A lone tryptophan, set in a strand just beyond a loop rich in glycine and proline, was the most distinctive residue of the site. The target was a cupin type-2 domain-containing protein from Peptidiphaga gingivicola, possibly a single domain of it, and the binder was a nanobody. All structures and binding outcomes came from prediction, not measurement.

Target sequence: MFPRGDRLPEGTFTGAAYLYPLEDNDLLNAGAVTFEPGARNNWHAHPVAQLLVVTAGEALCKEEGKPAVRVRTGESAYTPAGVRHWHGAVPDAEMTHVAVTLKGPDGPVEWGRPVTDEEYAQAAAEAV

Starting nanobody: QVQLQESGGGLVQAGGSLRLSCTASGRTSSISYMGWFRQAPGKEREFVATVLWSAPATDYADSVKGRFTISRDNAKNTVYLQMNSLKPEDTAVYYCAAKVFAIYPLRGNYDYWGQGTQVTVSS

Predicted structure:
Amino acid sequence: MFPRGDRLPEGTFTGAAYLYPLEDNDLLNAGAVTFEPGARNNWHAHPVAQLLVVTAGEALCKEEGKPAVRVRTGESAYTPAGVRHWHGAVPDAEMTHVAVTLKGPDGPVEWGRPVTDEEYAQAAAEAV
Amino acid sequence: QVQLQESGGGLVQAGGSLRLSCTASGRTSSISYMGWFRQAPGKEREFVATVLWSAPATDYADSVKGRFTISRDNAKNTVYLQMNSLKPEDTAVYYCAAKVFAIYPLRGNYDYWGQGTQVTVSS
Repeated sequence: MFPRGDRLPEGTFTGAAYLYPLEDNDLLNAGAVTFEPGARNNWHAHPVAQLLVVTAGEALCKEEGKPAVRVRTGESAYTPAGVRHWHGAVPDAEMTHVAVTLKGPDGPVEWGRPVTDEEYAQAAAEAV
Repeated sequence: QVQLQESGGGLVQAGGSLRLSCTASGRTSSISYMGWFRQAPGKEREFVATVLWSAPATDYADSVKGRFTISRDNAKNTVYLQMNSLKPEDTAVYYCAAKVFAIYPLRGNYDYWGQGTQVTVSS
């Protein structure tokens, strides 16, 4: 559906991820992000909400303090402001999602630590 | 509403080193990532390096990888470009650039630019 785009720097991902830009304006940023199997971003929080729409493959999405969930092609995941979370591809398939991230006065994304292989495996096992 | 000021350019012999600095002022809390570009006479401006403001994510052009290092000091609103093993083809005006309200660092689409600082590498 989308071009793969450019490889994202590893400092905020485990594994490989690619970005194809869609929109960047005063209100929001949107891009199509492709994750290789098993790849995921670090724990992070947005100052305003983010919507993910899975357009190919299957995602794992994990909010701090909640069970991980699987998000399939055609489904979406919504993350409220300030919620620490991560997302990425399932272990055995590539995943692409559109991310729509709302902008606000409070600055950029708060990036945290990488998701360990143990945390990722637990999320993959528990997600339904 | 972000102003950028470069410093540290100059003349250096091939094989030498220089450290560029870029200090941001104004609405610096909105900065997502900062980077360096360069433009040699008669050539298009090209990406050199970028660093994310909130995490240690960096990216480099292939032509400088292993020789240049970008770093940041958030308390001073400053990024640095350490340029080692300089070659005559590194001769250019080096520009600092900043992007506000973004998620991931990109090689293009920067919002604010400095005036540039000349780096000349003699053979």

Residues were numbered sequentially along each chain, not by an antibody scheme. In the starting model, the nanobody's CDR3 loop placed Ile103 against target Asn29, Thr101 and Val109, and Tyr104 against target Leu8, Phe13 and the tryptophan, Trp111. From CDR2, Ser54 hydrogen-bonded to the backbone of target Val109. Each mutation was made in the best nanobody so far, called the template, and judged against it.

## Mutant 1: Ala55

With tryptophan in place of Ala55 in CDR2, computed binding went up. The alanine had reached only target Trp111, whereas the indole also lay along target Gly112, Arg113 and Pro114. The broad ring probably helped by covering surface that a methyl group left exposed. This mutant became the template.

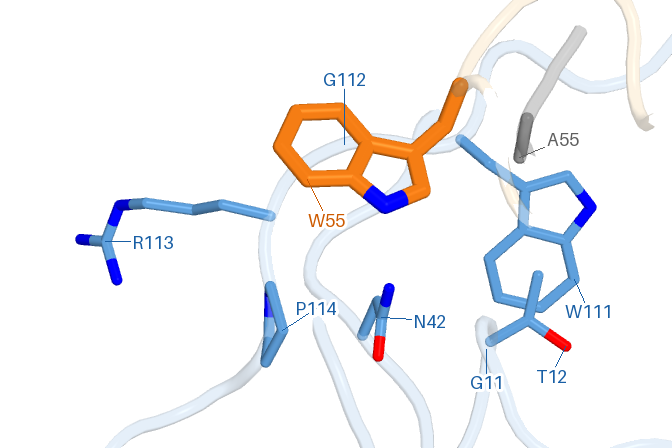
Tryptophan (orange) in place of binder Ala55 (gray), with target residues in blue, including Trp111, Gly112, Arg113 and Pro114. In every panel, a dashed line is a polar contact in that particular model; the text follows the consensus of the predictions, so the two can differ.

## Mutant 2: Phe101

Lysine in place of Phe101 in CDR3 greatly improved predicted binding. The phenylalanine had rested against target Lys103 and Gly107. The lysine kept the Gly107 contact, made a main-chain hydrogen bond to target Lys103 and bonded to the backbone of target Pro105. A flexible hydrogen-bond donor plausibly suited this loop's carbonyls better than a nonpolar ring did. The mutation was carried forward.

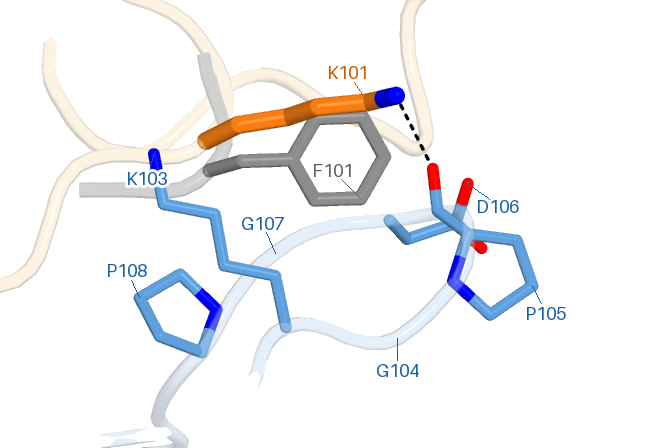
Lysine in place of binder Phe101, beside the target loop from Lys103 to Pro108.

## Mutant 3: Asp59

Serine in place of Asp59 in CDR2 was disfavored by the calculation. The aspartate had only grazed target Pro9, and the serine made no lasting contact. Elsewhere, binder Leu52 gained contact with target Thr12, but binder Ile103 lost its main-chain hydrogen bond to target Trp111. Binder Lys101 also moved its hydrogen bond from target Pro105 to Gly104 and left Gly107. The cost may therefore have been indirect, and Asp59 was retained.

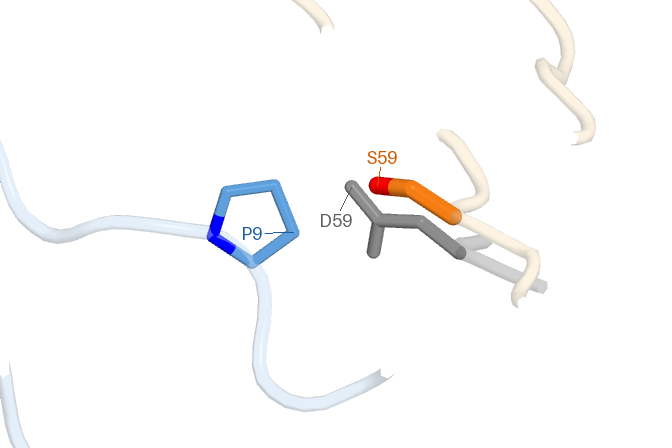
Serine in place of binder Asp59, with target Pro9.

## Mutant 4: Tyr104

Phenylalanine in place of Tyr104 in CDR3 left predicted binding essentially unchanged. Both rings sat among target Leu8, Phe13, Leu19 and Trp111, which suggested that the hydroxyl added little in this hydrophobic patch. The template kept its tyrosine.

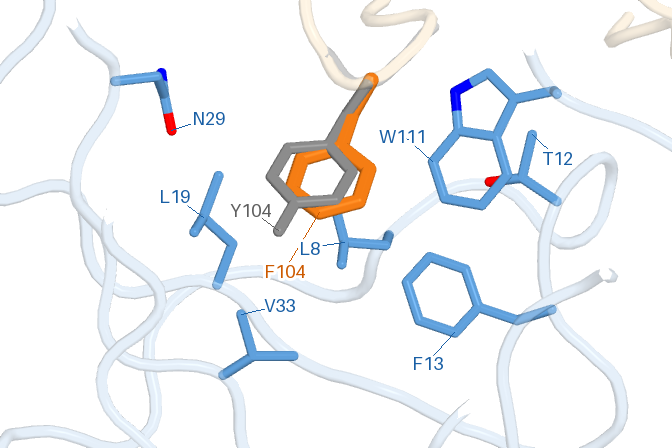
Phenylalanine in place of binder Tyr104, among target Leu8, Phe13, Leu19 and Trp111.

## Mutant 5: Tyr104

With asparagine in place of Tyr104, computed binding went down sharply. The nanobody could no longer be placed reliably, so no new contacts could be read. A short, polar amide was probably unable to fill the space between target Leu8, Phe13, Leu19 and Trp111 as either aromatic ring had. The mutation was discarded.

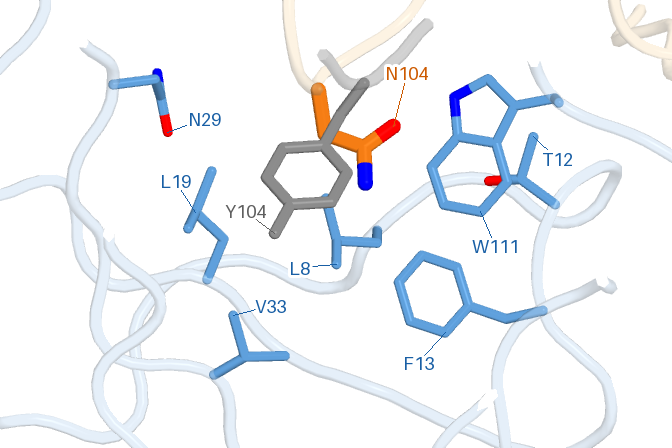
Asparagine in place of binder Tyr104, laid onto the template's pose, with target Leu8, Phe13, Leu19 and Trp111.

## Mutant 6: Ser54

Asparagine in place of Ser54 in CDR2 reduced predicted binding. Both residues touched target Glu110, but the serine had hydrogen-bonded to the backbone of target Trp111, and the asparagine bonded to that of Val109 instead. Binder Tyr104 lost contact with target Trp111, and binder Lys101 again switched its bond to target Gly104. The longer side chain may have nudged the neighboring loops out of position. Ser54 stayed.

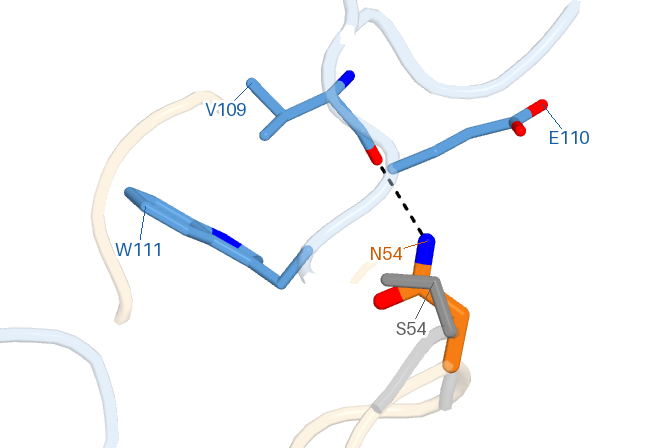
Asparagine in place of binder Ser54, beside target Val109, Glu110 and Trp111.

## Mutant 7: Asp59

Threonine in place of Asp59 lowered computed binding and was not kept. Like the aspartate, it merely brushed target Pro9, so local contacts did not explain the result. Farther away, binder Lys101 traded its bond to target Pro105 for one to Gly104, and binder Tyr104 parted from target Trp111, again hinting at an indirect effect.

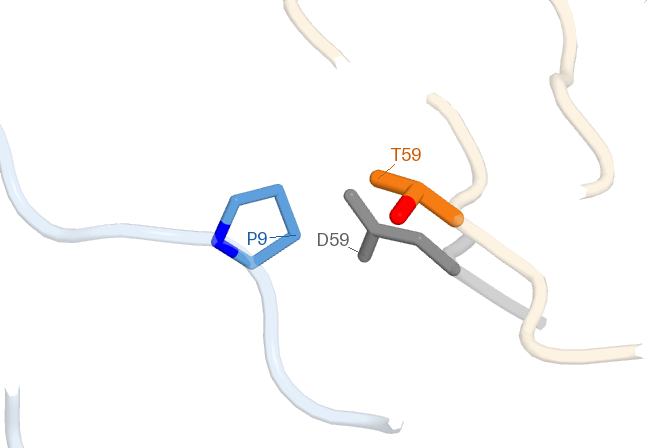
Threonine in place of binder Asp59, with target Pro9.

## Mutant 8: Ala102

The calculation strongly disfavored leucine in place of Ala102 in CDR3. The alanine had made only glancing contact with target Pro108 and Val109, and the mutant yielded no trustworthy model of the complex. Light contact need not mean spare room, and the larger side chain may have crowded the target loop. The template was left as it was.

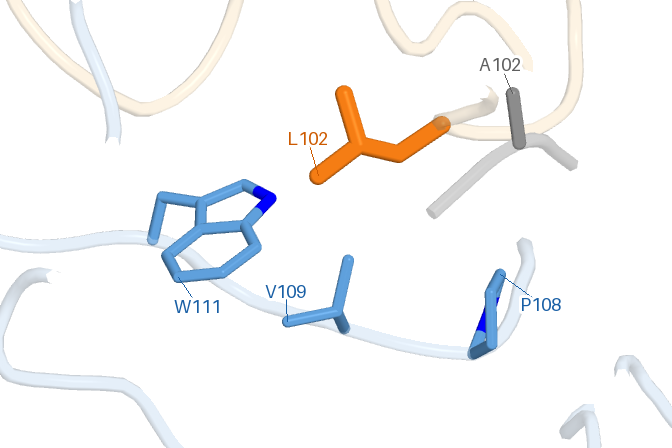
Leucine in place of binder Ala102, laid onto the template's pose, with target Pro108, Val109 and Trp111.

## Mutant 9: Ile103

Threonine in place of Ile103 in CDR3 greatly reduced predicted binding. The isoleucine had nestled against target Asn29, Thr101 and Val109 while its main chain bonded to target Trp111. With threonine, the nanobody's placement became uncertain. The smaller, more polar side chain probably gave up too much hydrophobic contact, and it was not adopted.

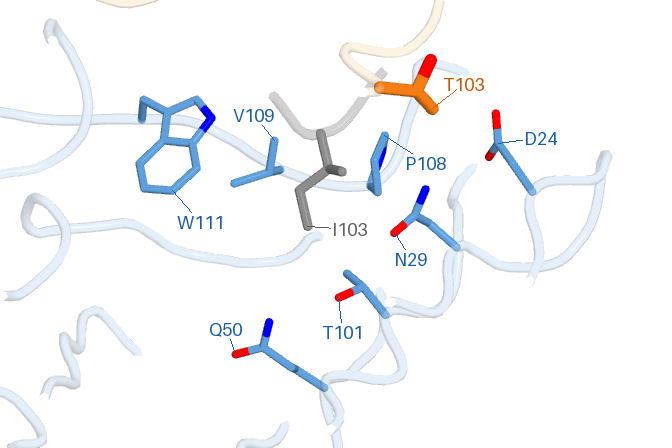
Threonine in place of binder Ile103, laid onto the template's pose, with target Asn29, Thr101, Val109 and Trp111.

## Mutant 10: Ser54

With threonine in place of Ser54, computed binding fell steeply. The threonine still touched target Glu110 and bonded to the backbone of target Trp111, and it even added a bond to that of Val109. As with asparagine, however, binder Tyr104 lost target Trp111, and binder Lys101 shifted to target Gly104. Extra bulk here seemed to disturb the wider fit, although the contacts did not account for the size of the loss. Serine was again retained.

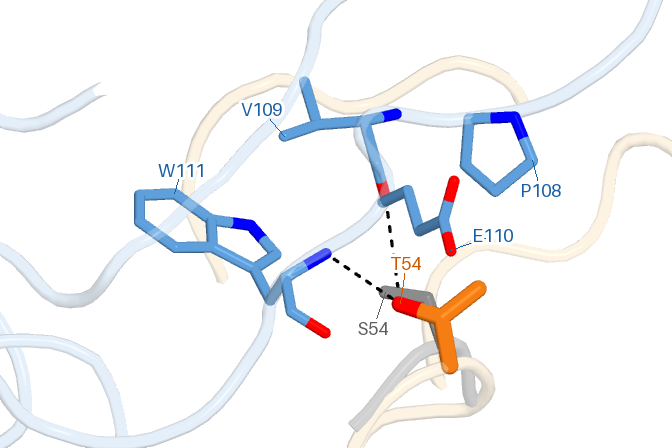
Threonine in place of binder Ser54, beside target Pro108, Val109, Glu110 and Trp111.

## Mutant 11: Ile103

Methionine in place of Ile103 was favored by the calculation. It preserved the contacts with target Asn29, Thr101 and Val109 and the main-chain bond to Trp111, and its side chain also reached target His46, Pro108 and Trp111. Binder Asp59 settled against target Pro9 as well. A longer, unbranched, nonpolar chain apparently filled this pocket more completely, consistent with the loss seen for threonine. This mutant became the template.

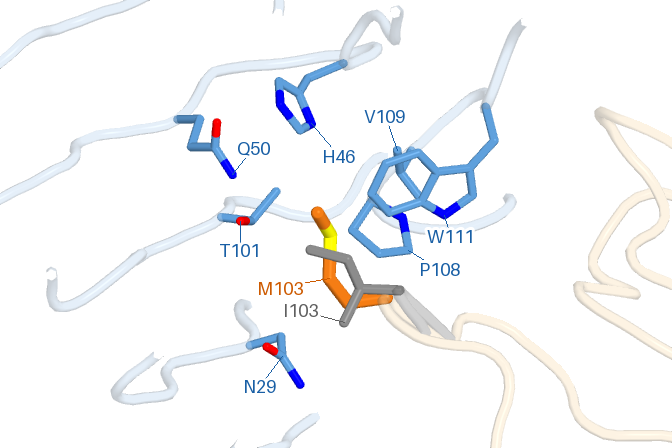
Methionine in place of binder Ile103, among target Asn29, His46, Thr101, Pro108, Val109 and Trp111.

## Mutant 12: Leu106

Arginine in place of Leu106 in CDR3 made no appreciable difference to predicted binding. The leucine had skimmed target Leu8, whereas the arginine formed a salt bridge with target Asp6 and leaned on target Leu19. The cost of desolvating and ordering a long, charged side chain may have offset these gains. Leu106 remained.

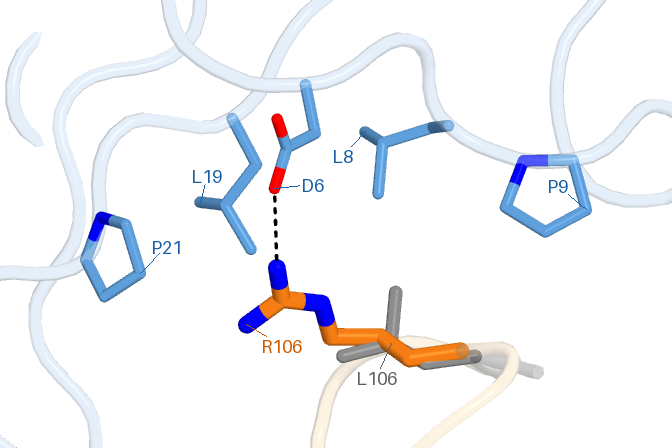
Arginine in place of binder Leu106, with target Asp6, Leu8 and Leu19.

## Mutant 13: Ala102

Glycine in place of Ala102 was expected to hurt binding severely and was dropped. Although the alanine had scarcely met target Pro108 and Val109, removing its methyl group left the complex without a dependable predicted arrangement. Glycine may have loosened the backbone between binder Lys101 and Met103. Together with the leucine result, this suggested a need for a residue that was small but not too flexible.

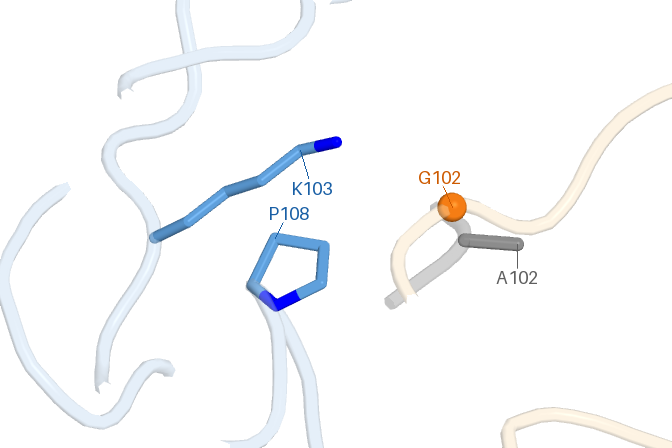
Glycine in place of binder Ala102, laid onto the template's pose, with target Lys103 and Pro108.

## Mutant 14: Thr58

Tyrosine in place of Thr58 in CDR2 sent computed binding far down. Neither residue held a persistent contact with the target, but the nanobody shifted on the site, and binder Pro105 lost contact with target Thr12. Direct contacts offered no explanation, though the bulky ring may have altered how CDR2 was supported. The template kept Thr58.

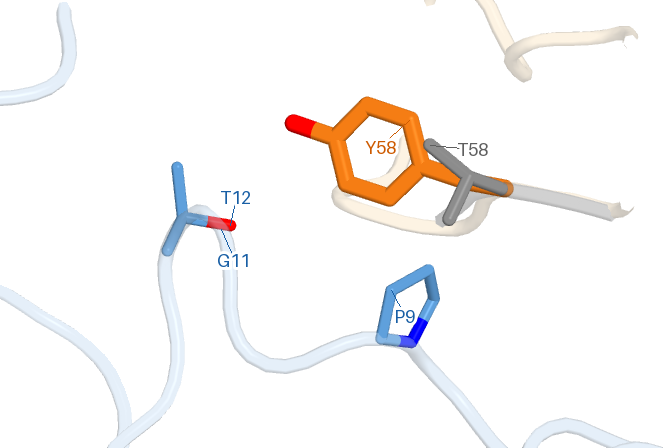
Tyrosine in place of binder Thr58, with the template laid onto the mutant's pose and target Pro9, Gly11 and Thr12 drawn.

## Mutant 15: Trp55

Alanine in place of Trp55, a return to the starting residue, reduced predicted binding. The indole's coverage of target Trp111 through Pro114 shrank to a faint touch on Gly112, and binder Ser54 lost contact with target Glu110. The large ring thus still appeared useful alongside the later mutations, and it was retained.

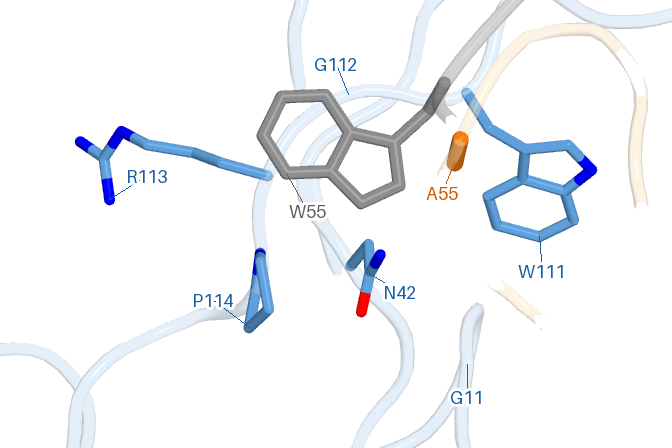
Alanine in place of binder Trp55, with target Trp111, Gly112, Arg113 and Pro114.

## Mutant 16: Ala102

Leucine in place of Ala102, now tested in the template carrying Met103, was again strongly disfavored by the calculation. Where alanine had sat lightly beside target Pro108 and Val109, leucine gave no reliable complex. The neighboring methionine had seemingly opened no extra room, and alanine stayed.

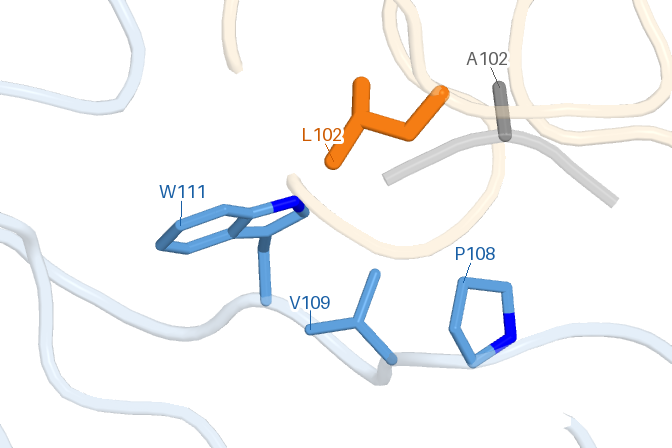
Leucine in place of binder Ala102, laid onto the template's pose, beside target Pro108, Val109 and Trp111.

## Mutant 17: Leu106

With threonine in place of Leu106, computed binding stayed about level. The marginal contact with target Leu8 disappeared, and binder Pro105 exchanged target Thr12 for Pro9. Since leucine, arginine and threonine fared alike, this position probably contributed little. The mutation was not carried forward.

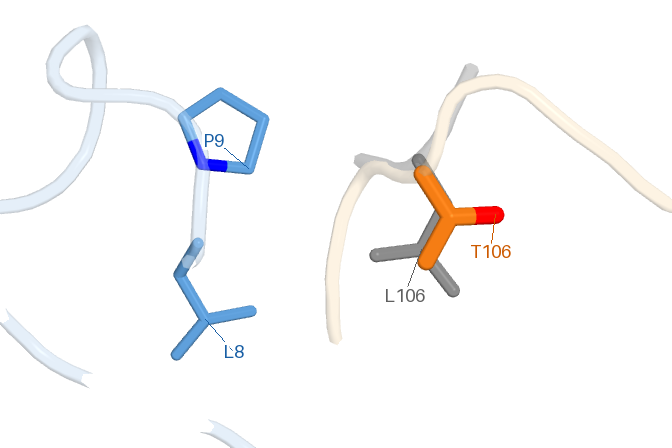
Threonine in place of binder Leu106, with target Leu8 and Pro9.

## Mutant 18: Arg27

Threonine in place of Arg27 in CDR1 was expected neither to help nor to hurt appreciably. The arginine had formed a salt bridge with target Asp106 and a hydrogen bond to the backbone of target Pro105, and the threonine kept neither. Competition from water may have made those polar contacts worth little. Arg27 remained in the template.

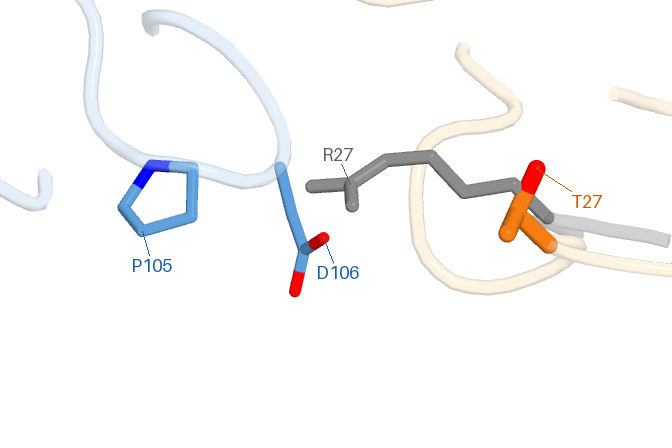
Threonine in place of binder Arg27, with target Pro105 and Asp106.

## What the predictions favored

The best design was mutant 11, which combined tryptophan in place of Ala55, lysine in place of Phe101 and methionine in place of Ile103. Its predicted binding was greatly improved over the start, and its interface was modelled with confidence.

Final nanobody: QVQLQESGGGLVQAGGSLRLSCTASGRTSSISYMGWFRQAPGKEREFVATVLWSWPATDYADSVKGRFTISRDNAKNTVYLQMNSLKPEDTAVYYCAAKVKAMYPLRGNYDYWGQGTQVTVSS

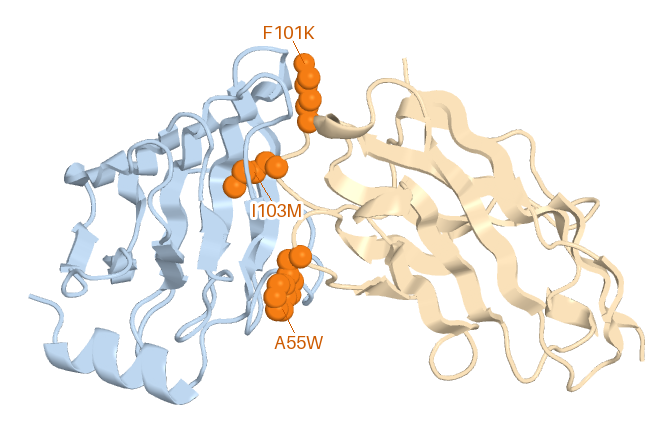
The whole final complex, with the target pale blue, the binder pale orange and the side chains that differ from the start as orange spheres.

The predictions favored a binder that surrounded target Trp111 with large nonpolar side chains and offered hydrogen bonds to the nearby backbone. On the nanobody, this meant a broad ring at position 55, a long, flexible hydrophobic residue at 103, and tyrosine or phenylalanine at 104 for the patch formed by target Leu8, Phe13 and Leu19. Lysine at binder position 101, bonding to the target loop around Pro105, gave the largest predicted gain.

Between these anchors, the calculation preferred small residues of a particular size: binder Ser54 over asparagine or threonine, and binder Ala102 over leucine or glycine. Salt bridges from binder positions 27 and 106 made little computed difference. The predictions argued against short polar side chains at binder positions 103 and 104, added bulk at 54 or 102, and glycine at 102. They also disfavored the replacements tried for binder Thr58 and Asp59, which appeared to matter despite little or no direct contact with the target.